The target was a PIN domain nuclease from Acidobacteriota.

Target sequence: MCSAHRSRAQGTRVRVKILLDAQAVFWWYSDPAKISKRAVSMIEDGENTILVSAATAWELAIKTAIGKLDALSLVIDLPRYLAEEGFEELPVSVSQATRAGLLRLHHRDPFDRILAAQAQDLSIPVLSNDRLFDLYDVKRLW

Starting minibinder sequence: SKETEGLSKEERDALERAELRAKAEKFFAKLPLDQAHYLIKGAPMLPAFGITPAEVDKMSKEELTSVFTEMVPAENQ

Folding the sequences together gives this model.
């Protein structure tokens, strides 16, 4: 089901699905100046579909609960925030979770491994400044 | 932290787990119960803990705090 959340540029290029990591989601809503200009341009391009994983929702919730982030309002109502930006929610499938559990432990954070597994499964890039994603078979944008 | 200087690894781990539980309690105290249920039901790892969404809907905040604390990975503590 197609949702027309953003104005689309006329024509014609391949629509690209891009998976944000948790840091990018947090900065988008708190301090977009911390996101590279290139990454901001990719997020704002109406030809791109921006995906945010349930794993990111959980990472933000955990970090907020333990005091590592100040993001309570974002965490409580994340689906509404995503819908307002035209970002799509991405659930975690059983197969993606299994793949994540079998990945090499380059990321010690299991939520980053879930993102890597989802990106691999869907053959899509991850938008992240974390160069550890380069150690998986995943294209990283930033 | 300075509070853990001079403690064994086991003592530091126990202190860290107790601090995590206390933070989780304060966090869940700020949430209405329906929002706390919603948050826990959305956890991608919930099935691995053998908990169904229907069971979550019956939990008190104390129970939700315990489940949340168990689901926080060690590397995020």
């Amino acid at each position: 089901m197609c949702s027309a959340h953003r104005s689309r540029a006329q024509g014609t290029r391949v629509r690209v699905k891009i998976l944000l990591d948790a840091q990018a989601v947090f900065w988008w809503y708190s301090d977009p100046a911390k996101i590279s200009k290139r990454a901001v341009s990719m997020i704002e391009d109406g030809e791109n579909t921006i995906l945010v994983s349930a794993a990111t929702a959980w990472e933000l919730a955990i970090k907020t609960a333990i005091g590592k982030l100040d993001a309570l309002s974002l965490v409580i109502d994340l689906p509404r925030y995503l819908a307002e930006e035209g970002f799509e929610e991405l659930p975690v499938s059983v197969s993606q979770a299994t793949r994540a559990g079998l990945l090499r432990l380059h990321h010690r954070d299991p939520f980053d491994r879930i993102l890597a597994a989802q990106a691999q499964d869907l053959s899509i890039p991850v938008l992240s400044n974390d160069r550890l994603f380069d150690l998986y078979d995943v294209k990283r944008l930033w | 932290s300075k509070e853990t200087e001079g403690l064994s690894k086991e003592e530091r781990d126990a202190l860290e787990r107790a601090e995590l539980r206390a933070k989780a309690e304060k966090f869940f105290a700020k949430l209405p119960l329906d929002q706390a249920h919603y948050l826990i039901k959305g956890a991608p790892m919930l099935p691995a803990f053998g908990i169904t969404p229907a069971e979550v809907d019956k939990m008190s905040k104390e129970e939700l705090t315990s489940v949340f604390t168990e689901m926080v990975p060690a590397e995020n503590q």

All structures and binding effects described here were predicted by computation, and none was measured.

## Mutant 1

Lysine in place of the binder's Leu39 and proline in place of Ile40 were together expected to reduce affinity. Neither this mutant nor the starting design could be placed reliably on the target, so contacts offered no explanation. Both swaps removed hydrophobic side chains from the binder's second helix, and proline may also have distorted it. The starting design remained the template for further swaps.

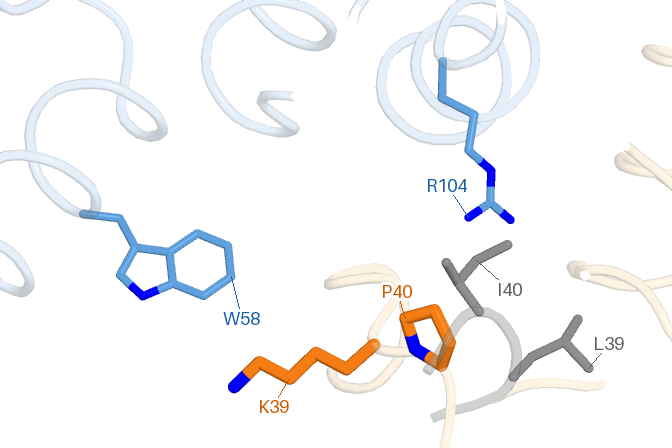
Lysine at 39 and proline at 40 near target Trp58 and Arg104, with the old binder overlaid on the new pose, old side chains gray, new ones orange and target residues blue. Throughout, dashed lines are the polar contacts of just the one model drawn; the discussion ignores those that don't recur across predictions.

## Mutant 2

With phenylalanine in place of Tyr38, predicted binding was reduced. The swap kept the aromatic ring in the second helix but removed its hydroxyl. A lost hydrogen bond was possible, though the docking was too uncertain to show one.

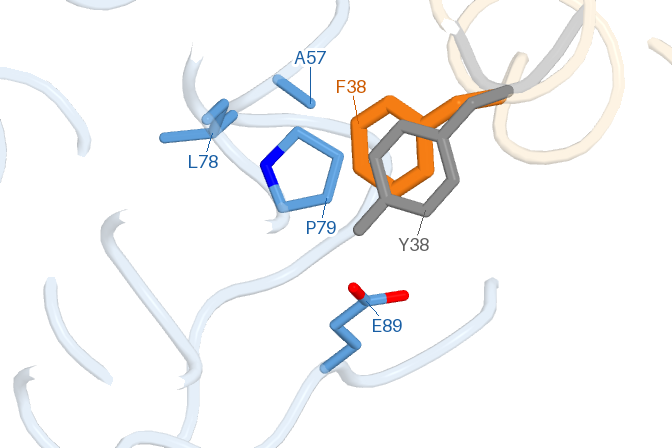
Phenylalanine at 38 beside target Leu78, Pro79 and Glu89, with the old binder overlaid on the new pose.

## Mutant 3

Threonine in place of Lys23, combined with tyrosine in place of Met71, was computed to be unfavorable. The first helix lost a positive charge and the fifth gained a rigid ring. With no dependable model of the complex, neither swap could be singled out.

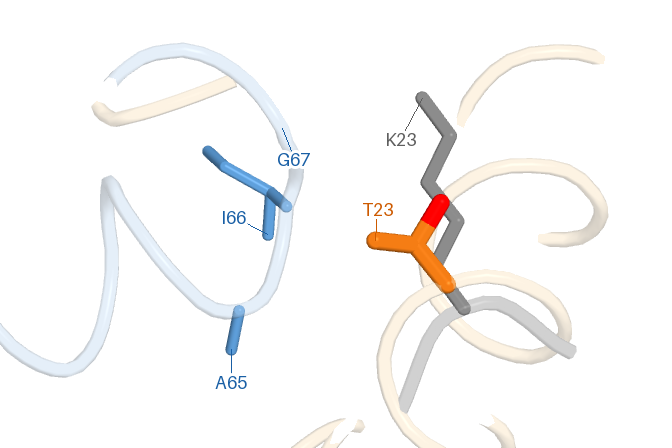
Threonine at 23 near target Ala65, Ile66 and Gly67.

## Mutant 4

Valine in place of Met71, on its own, was disfavored by the calculation. The binding mode stayed unresolved. Since both tyrosine and valine had appeared in poorer mutants, this helical position may have preferred a flexible aliphatic chain to a ring or a short, β-branched one.

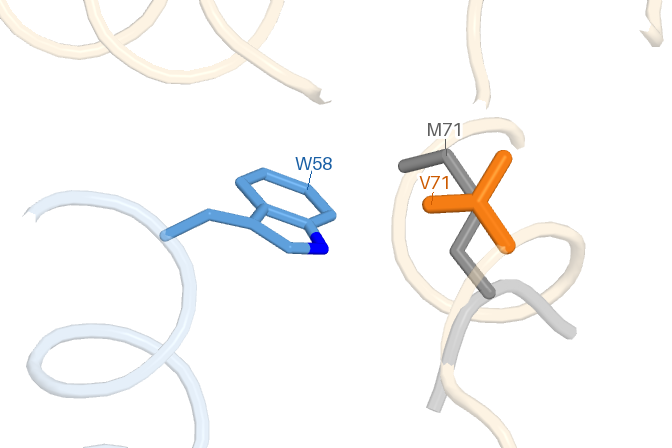
Valine at 71 beside target Trp58.

## Mutant 5

Leucine in place of Pro44 was expected to reduce affinity. Proline restricts the backbone, so the swap may have loosened this binder loop, but there were no trustworthy contacts to test that idea against.

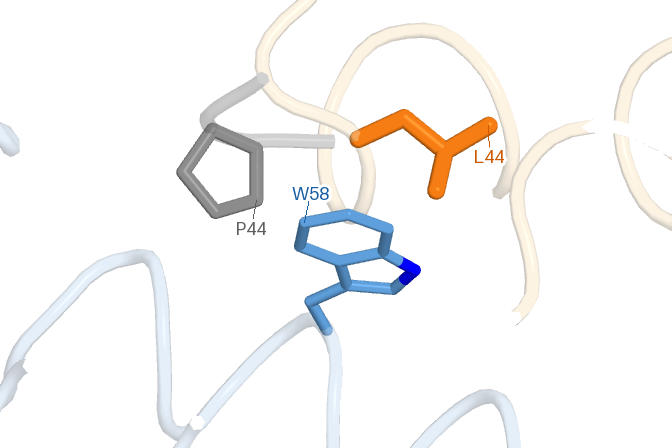
Leucine at 44 near target Trp58, with the old binder overlaid on the new pose.

## Mutant 6

Arginine in place of Lys23 and leucine in place of Glu75 left predicted binding essentially unchanged. One swap preserved a positive charge in the first helix, while the other removed a negative charge from the fifth. The binder's placement remained uncertain, and neither was kept.

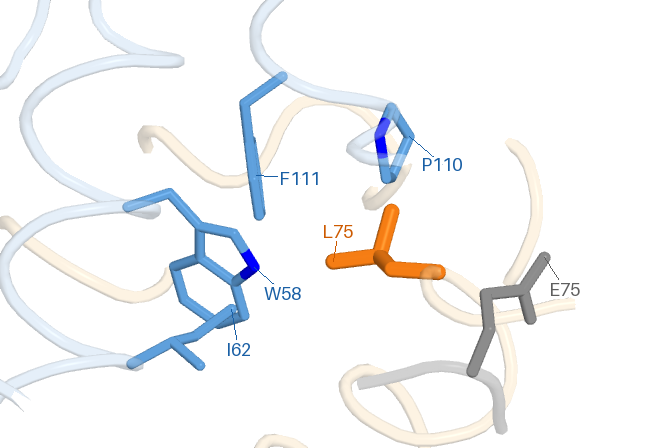
Leucine at 75 near target Trp58, Ile62, Pro110 and Phe111, with the old binder overlaid on the new pose.

## Mutant 7

Predicted binding was reduced by lysine in place of both Met45 and Glu75. The pair made the binder more positive and cost its third helix a hydrophobic residue. Either effect could have mattered, as no reliable complex emerged to distinguish them.

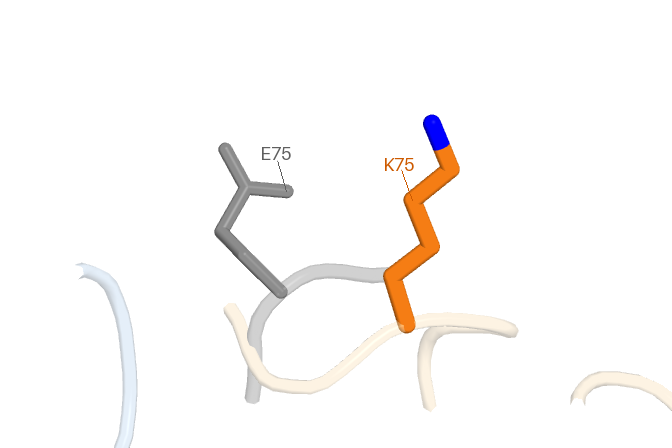
Lysine at 75, with the old binder overlaid on the new pose and no target residue near enough to draw.

## Mutant 8

Valine in place of Gln35, together with leucine in place of Met71, made no appreciable difference to predicted binding. Leucine resembles methionine in size and hydrophobicity, which may have made it tolerable, although the two swaps could also have offset each other. The docking was still unsettled, and the template was retained.

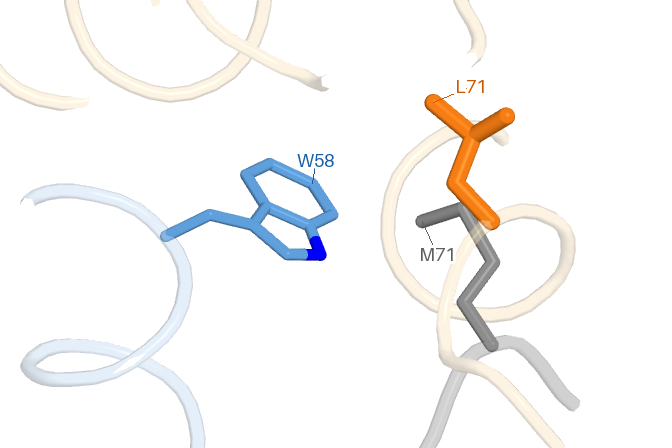
Leucine at 71 beside target Trp58.

## Mutant 9

With tyrosine in place of Leu31 and isoleucine in place of Val72, predicted binding was about the same. These swaps added bulk to a binder loop and to the fifth helix without producing a well-defined complex. Both were set aside.

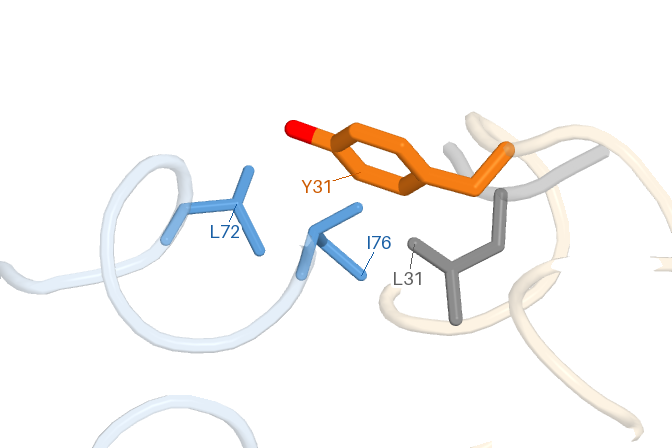
Tyrosine at 31 near target Leu72 and Ile76.

## Mutant 10

Asparagine in place of Lys23 and isoleucine in place of Gln35 were expected to enhance affinity greatly. For the first time, the binder took up a well-defined position on the target. Ile35, in its second helix, rested against target Ile76 and Pro79, while Asn23, in its first, only grazed target Ala65 and Ile66.

A hydrocarbon side chain suits a nonpolar patch better than glutamine, whose amide is costly to shield from water. That made Ile35 a plausible contributor, but the swaps arrived together and their shares were unknown. Both entered the template.

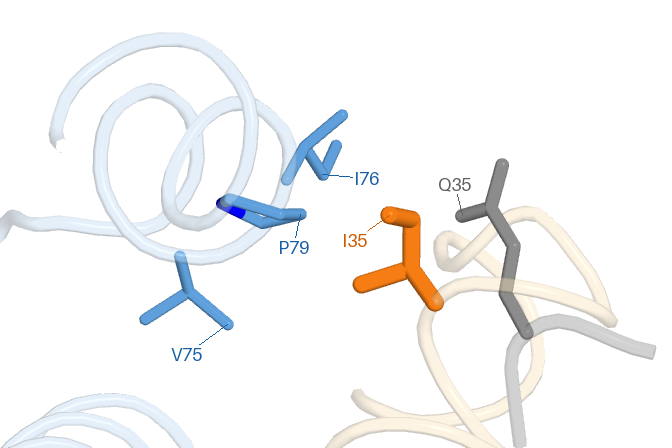
Isoleucine at 35 beside target Val75, Ile76 and Pro79.

## Mutant 11

Glutamine in place of Leu39, with isoleucine in place of Val72, was computed to be highly unfavorable. In the template, binder Leu39 lay against target Ala61 and Val75, and binder Val72 against target Ile62. The mutant no longer docked reliably. A polar amide on a hydrophobic surface was a likely problem, though crowding by isoleucine could not be excluded: its earlier appearance had been in a binder with no settled interface.

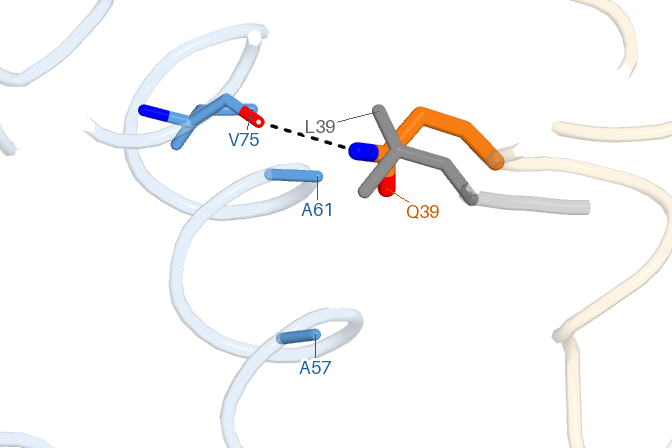
Glutamine at 39 near target Ala57, Ala61 and Val75.

## Mutant 12

Serine in place of Ile35 reduced predicted binding. The serine still touched target Ile76 and formed a hydrogen bond to its backbone, but lost isoleucine's contact with target Pro79. Nearby, binder Leu39 shifted its contact from target Val75 to Trp58. This single swap suggested that covering the nonpolar patch was worth more than the added hydrogen bond, and the template kept Ile35.

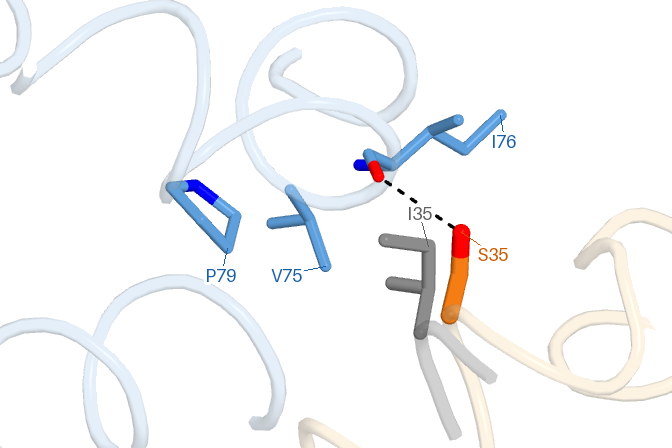
Serine at 35 beside target Val75, Ile76 and Pro79.

## Mutant 13

The calculation strongly disfavored tyrosine in place of Phe27 combined with phenylalanine in place of Leu39. From the binder's first helix, Phe27 had nestled among target Ala61, Thr64, Ala65, Leu72 and Val75, with binder Leu39 sharing Ala61 and Val75. The mutant lost this defined arrangement. The site may have had no room for an extra hydroxyl, a larger neighboring side chain, or both.

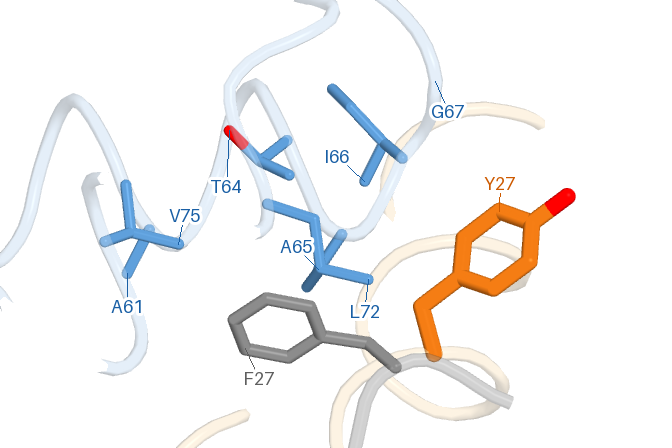
Tyrosine at 27 among target Ala61, Thr64, Ala65, Leu72 and Val75.

## Mutant 14

Isoleucine in place of Leu31 and aspartate in place of Ala43 were expected to reduce affinity sharply. Both sat in binder loops, where Leu31 had leaned on target Ile76 and Ala43 on target Trp58. The mutant's placement became uncertain. Aspartate may have forced a charge against the tryptophan ring, or isoleucine's different branching may have spoiled the fit.

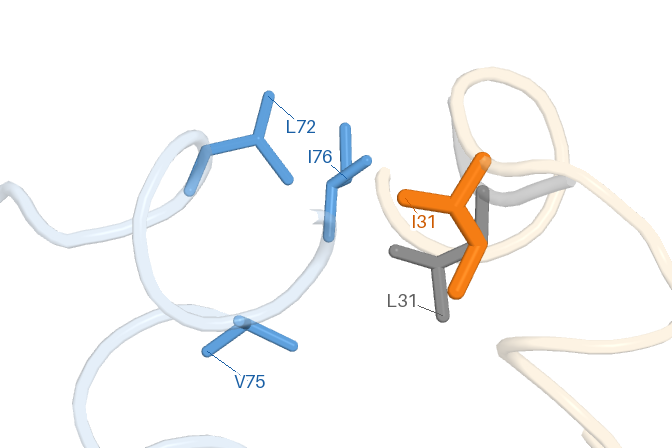
Isoleucine at 31 near target Leu72, Val75 and Ile76, with the two designs superimposed.

## Mutant 15

Predicted binding was improved by serine in place of Asn76. Near the end of the binder's fifth helix, the asparagine had only brushed target Ile62, Ile66, Lys68 and Asp109. Serine kept these faint contacts except the one with Ile62. A smaller polar residue may have sat more easily at this rim, but the contacts did not explain the gain. Ser76 joined the template.

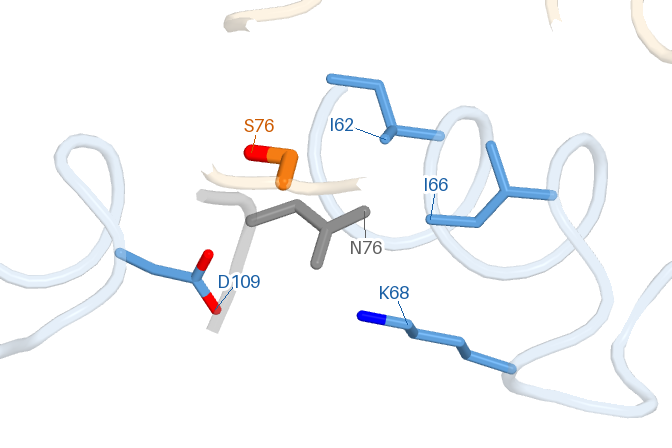
Serine at 76 near target Ile62, Ile66, Lys68 and Asp109.

## Mutant 16

Tryptophan in place of Phe27, paired with methionine in place of Ser76, was computed to be very unfavorable. The binder's Phe27 had fitted against target Ala61, Thr64, Ala65, Leu72 and Val75, whereas its Ser76 had been peripheral. No dependable pose survived. As with tyrosine, a larger side chain at 27 may have overfilled the site, but again a second swap prevented a firm attribution.

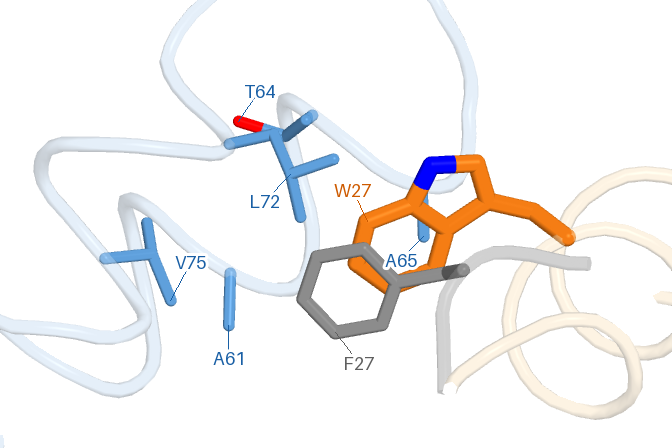
Tryptophan at 27 among target Ala61, Thr64, Ala65, Leu72 and Val75.

## Mutant 17

With histidine in place of Asn23 and methionine in place of Leu31, predicted binding was greatly reduced. In the template, binder Asn23 had just skimmed target Ala65, and binder Leu31 had rested on target Ile76. The mutant could not be docked with confidence. Histidine may have been too bulky, or methionine may have lacked the shape needed against Ile76. The template kept both residues.

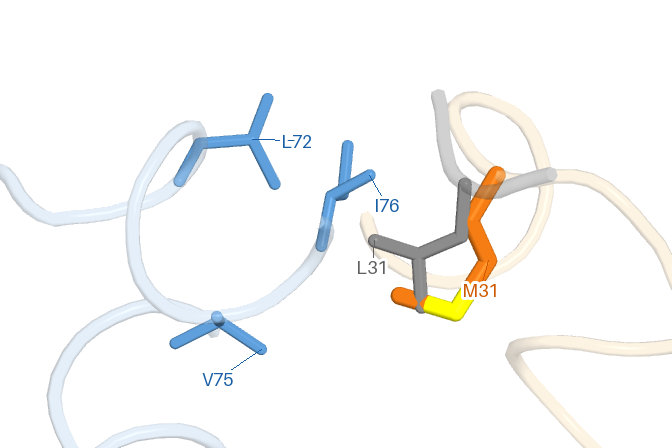
Methionine at 31 near target Leu72, Val75 and Ile76.

## Mutant 18

Phenylalanine in place of Pro73 was strongly favored by the calculation. The proline, in the binder's fifth helix, had touched target Pro110, yet the phenylalanine made no consistent contact with the target. Instead, binder Glu75 came to lie against target Trp58 and formed a hydrogen bond with it. Binder Pro44 lost contact with target Val92, and a backbone hydrogen bond between binder Gln77 and target Lys68 disappeared.

The benefit therefore seemed indirect. Proline lacks the backbone NH that helices use for hydrogen bonding, so replacing it may have let this helix settle with Glu75 better positioned. The swap was kept.

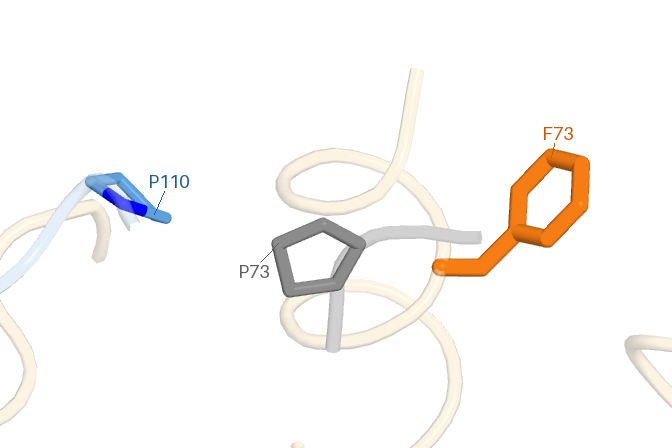
Phenylalanine at 73 shown with target Pro110.

## The final design

Mutant 18 was the best design overall, with predicted binding far better than at the start and a confidently modelled interface. It carried asparagine in place of Lys23, isoleucine in place of Gln35, phenylalanine in place of Pro73 and serine in place of Asn76.

Final sequence: SKETEGLSKEERDALERAELRANAEKFFAKLPLDIAHYLIKGAPMLPAFGITPAEVDKMSKEELTSVFTEMVFAESQ

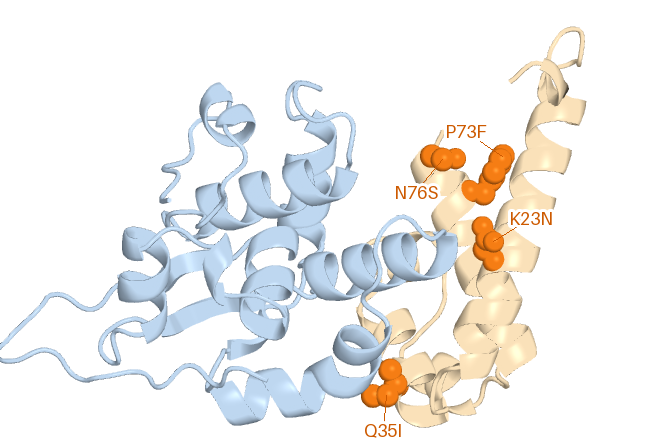
The final complex, with the target pale blue, the binder pale orange and side chains that differ from the start as orange spheres.

## What the predictions favored

The predictions favored close hydrophobic coverage of two adjoining, mainly helical parts of the target. On one, binder Phe27 and Leu39 covered the surface around target Ala61 and Val75, and binder Lys30 lay on target Leu72. Binder Leu31, Pro32 and Ile35 gathered around target Ile76, with Ile35 also reaching target Pro79. Position 35 was better served by a bulky aliphatic residue than a small polar one. Binder Tyr38 met target Leu78 and Pro79 and hydrogen-bonded to target Glu89, offering a possible reason why phenylalanine there had been disfavored.

The other part centered on target Trp58, surrounded by the binder's Ile40, Ala43, Pro44, Phe68, Met71 and Glu75, while binder Phe68 and Val72 covered target Ile62. Here the models favored mostly nonpolar side chains, with Glu75 supplying a hydrogen bond. Toward the binder's C-terminus, they preferred phenylalanine to proline at 73 and serine to asparagine at 76.

The swaps to avoid, judged singly, were serine at binder position 35, phenylalanine at 38, leucine at 44 and valine at 71. Evidence from paired swaps, which was less certain, also argued against larger rings at 27, reshaping Leu31, polar or bulkier residues at 39, proline at 40 and a charge at 43.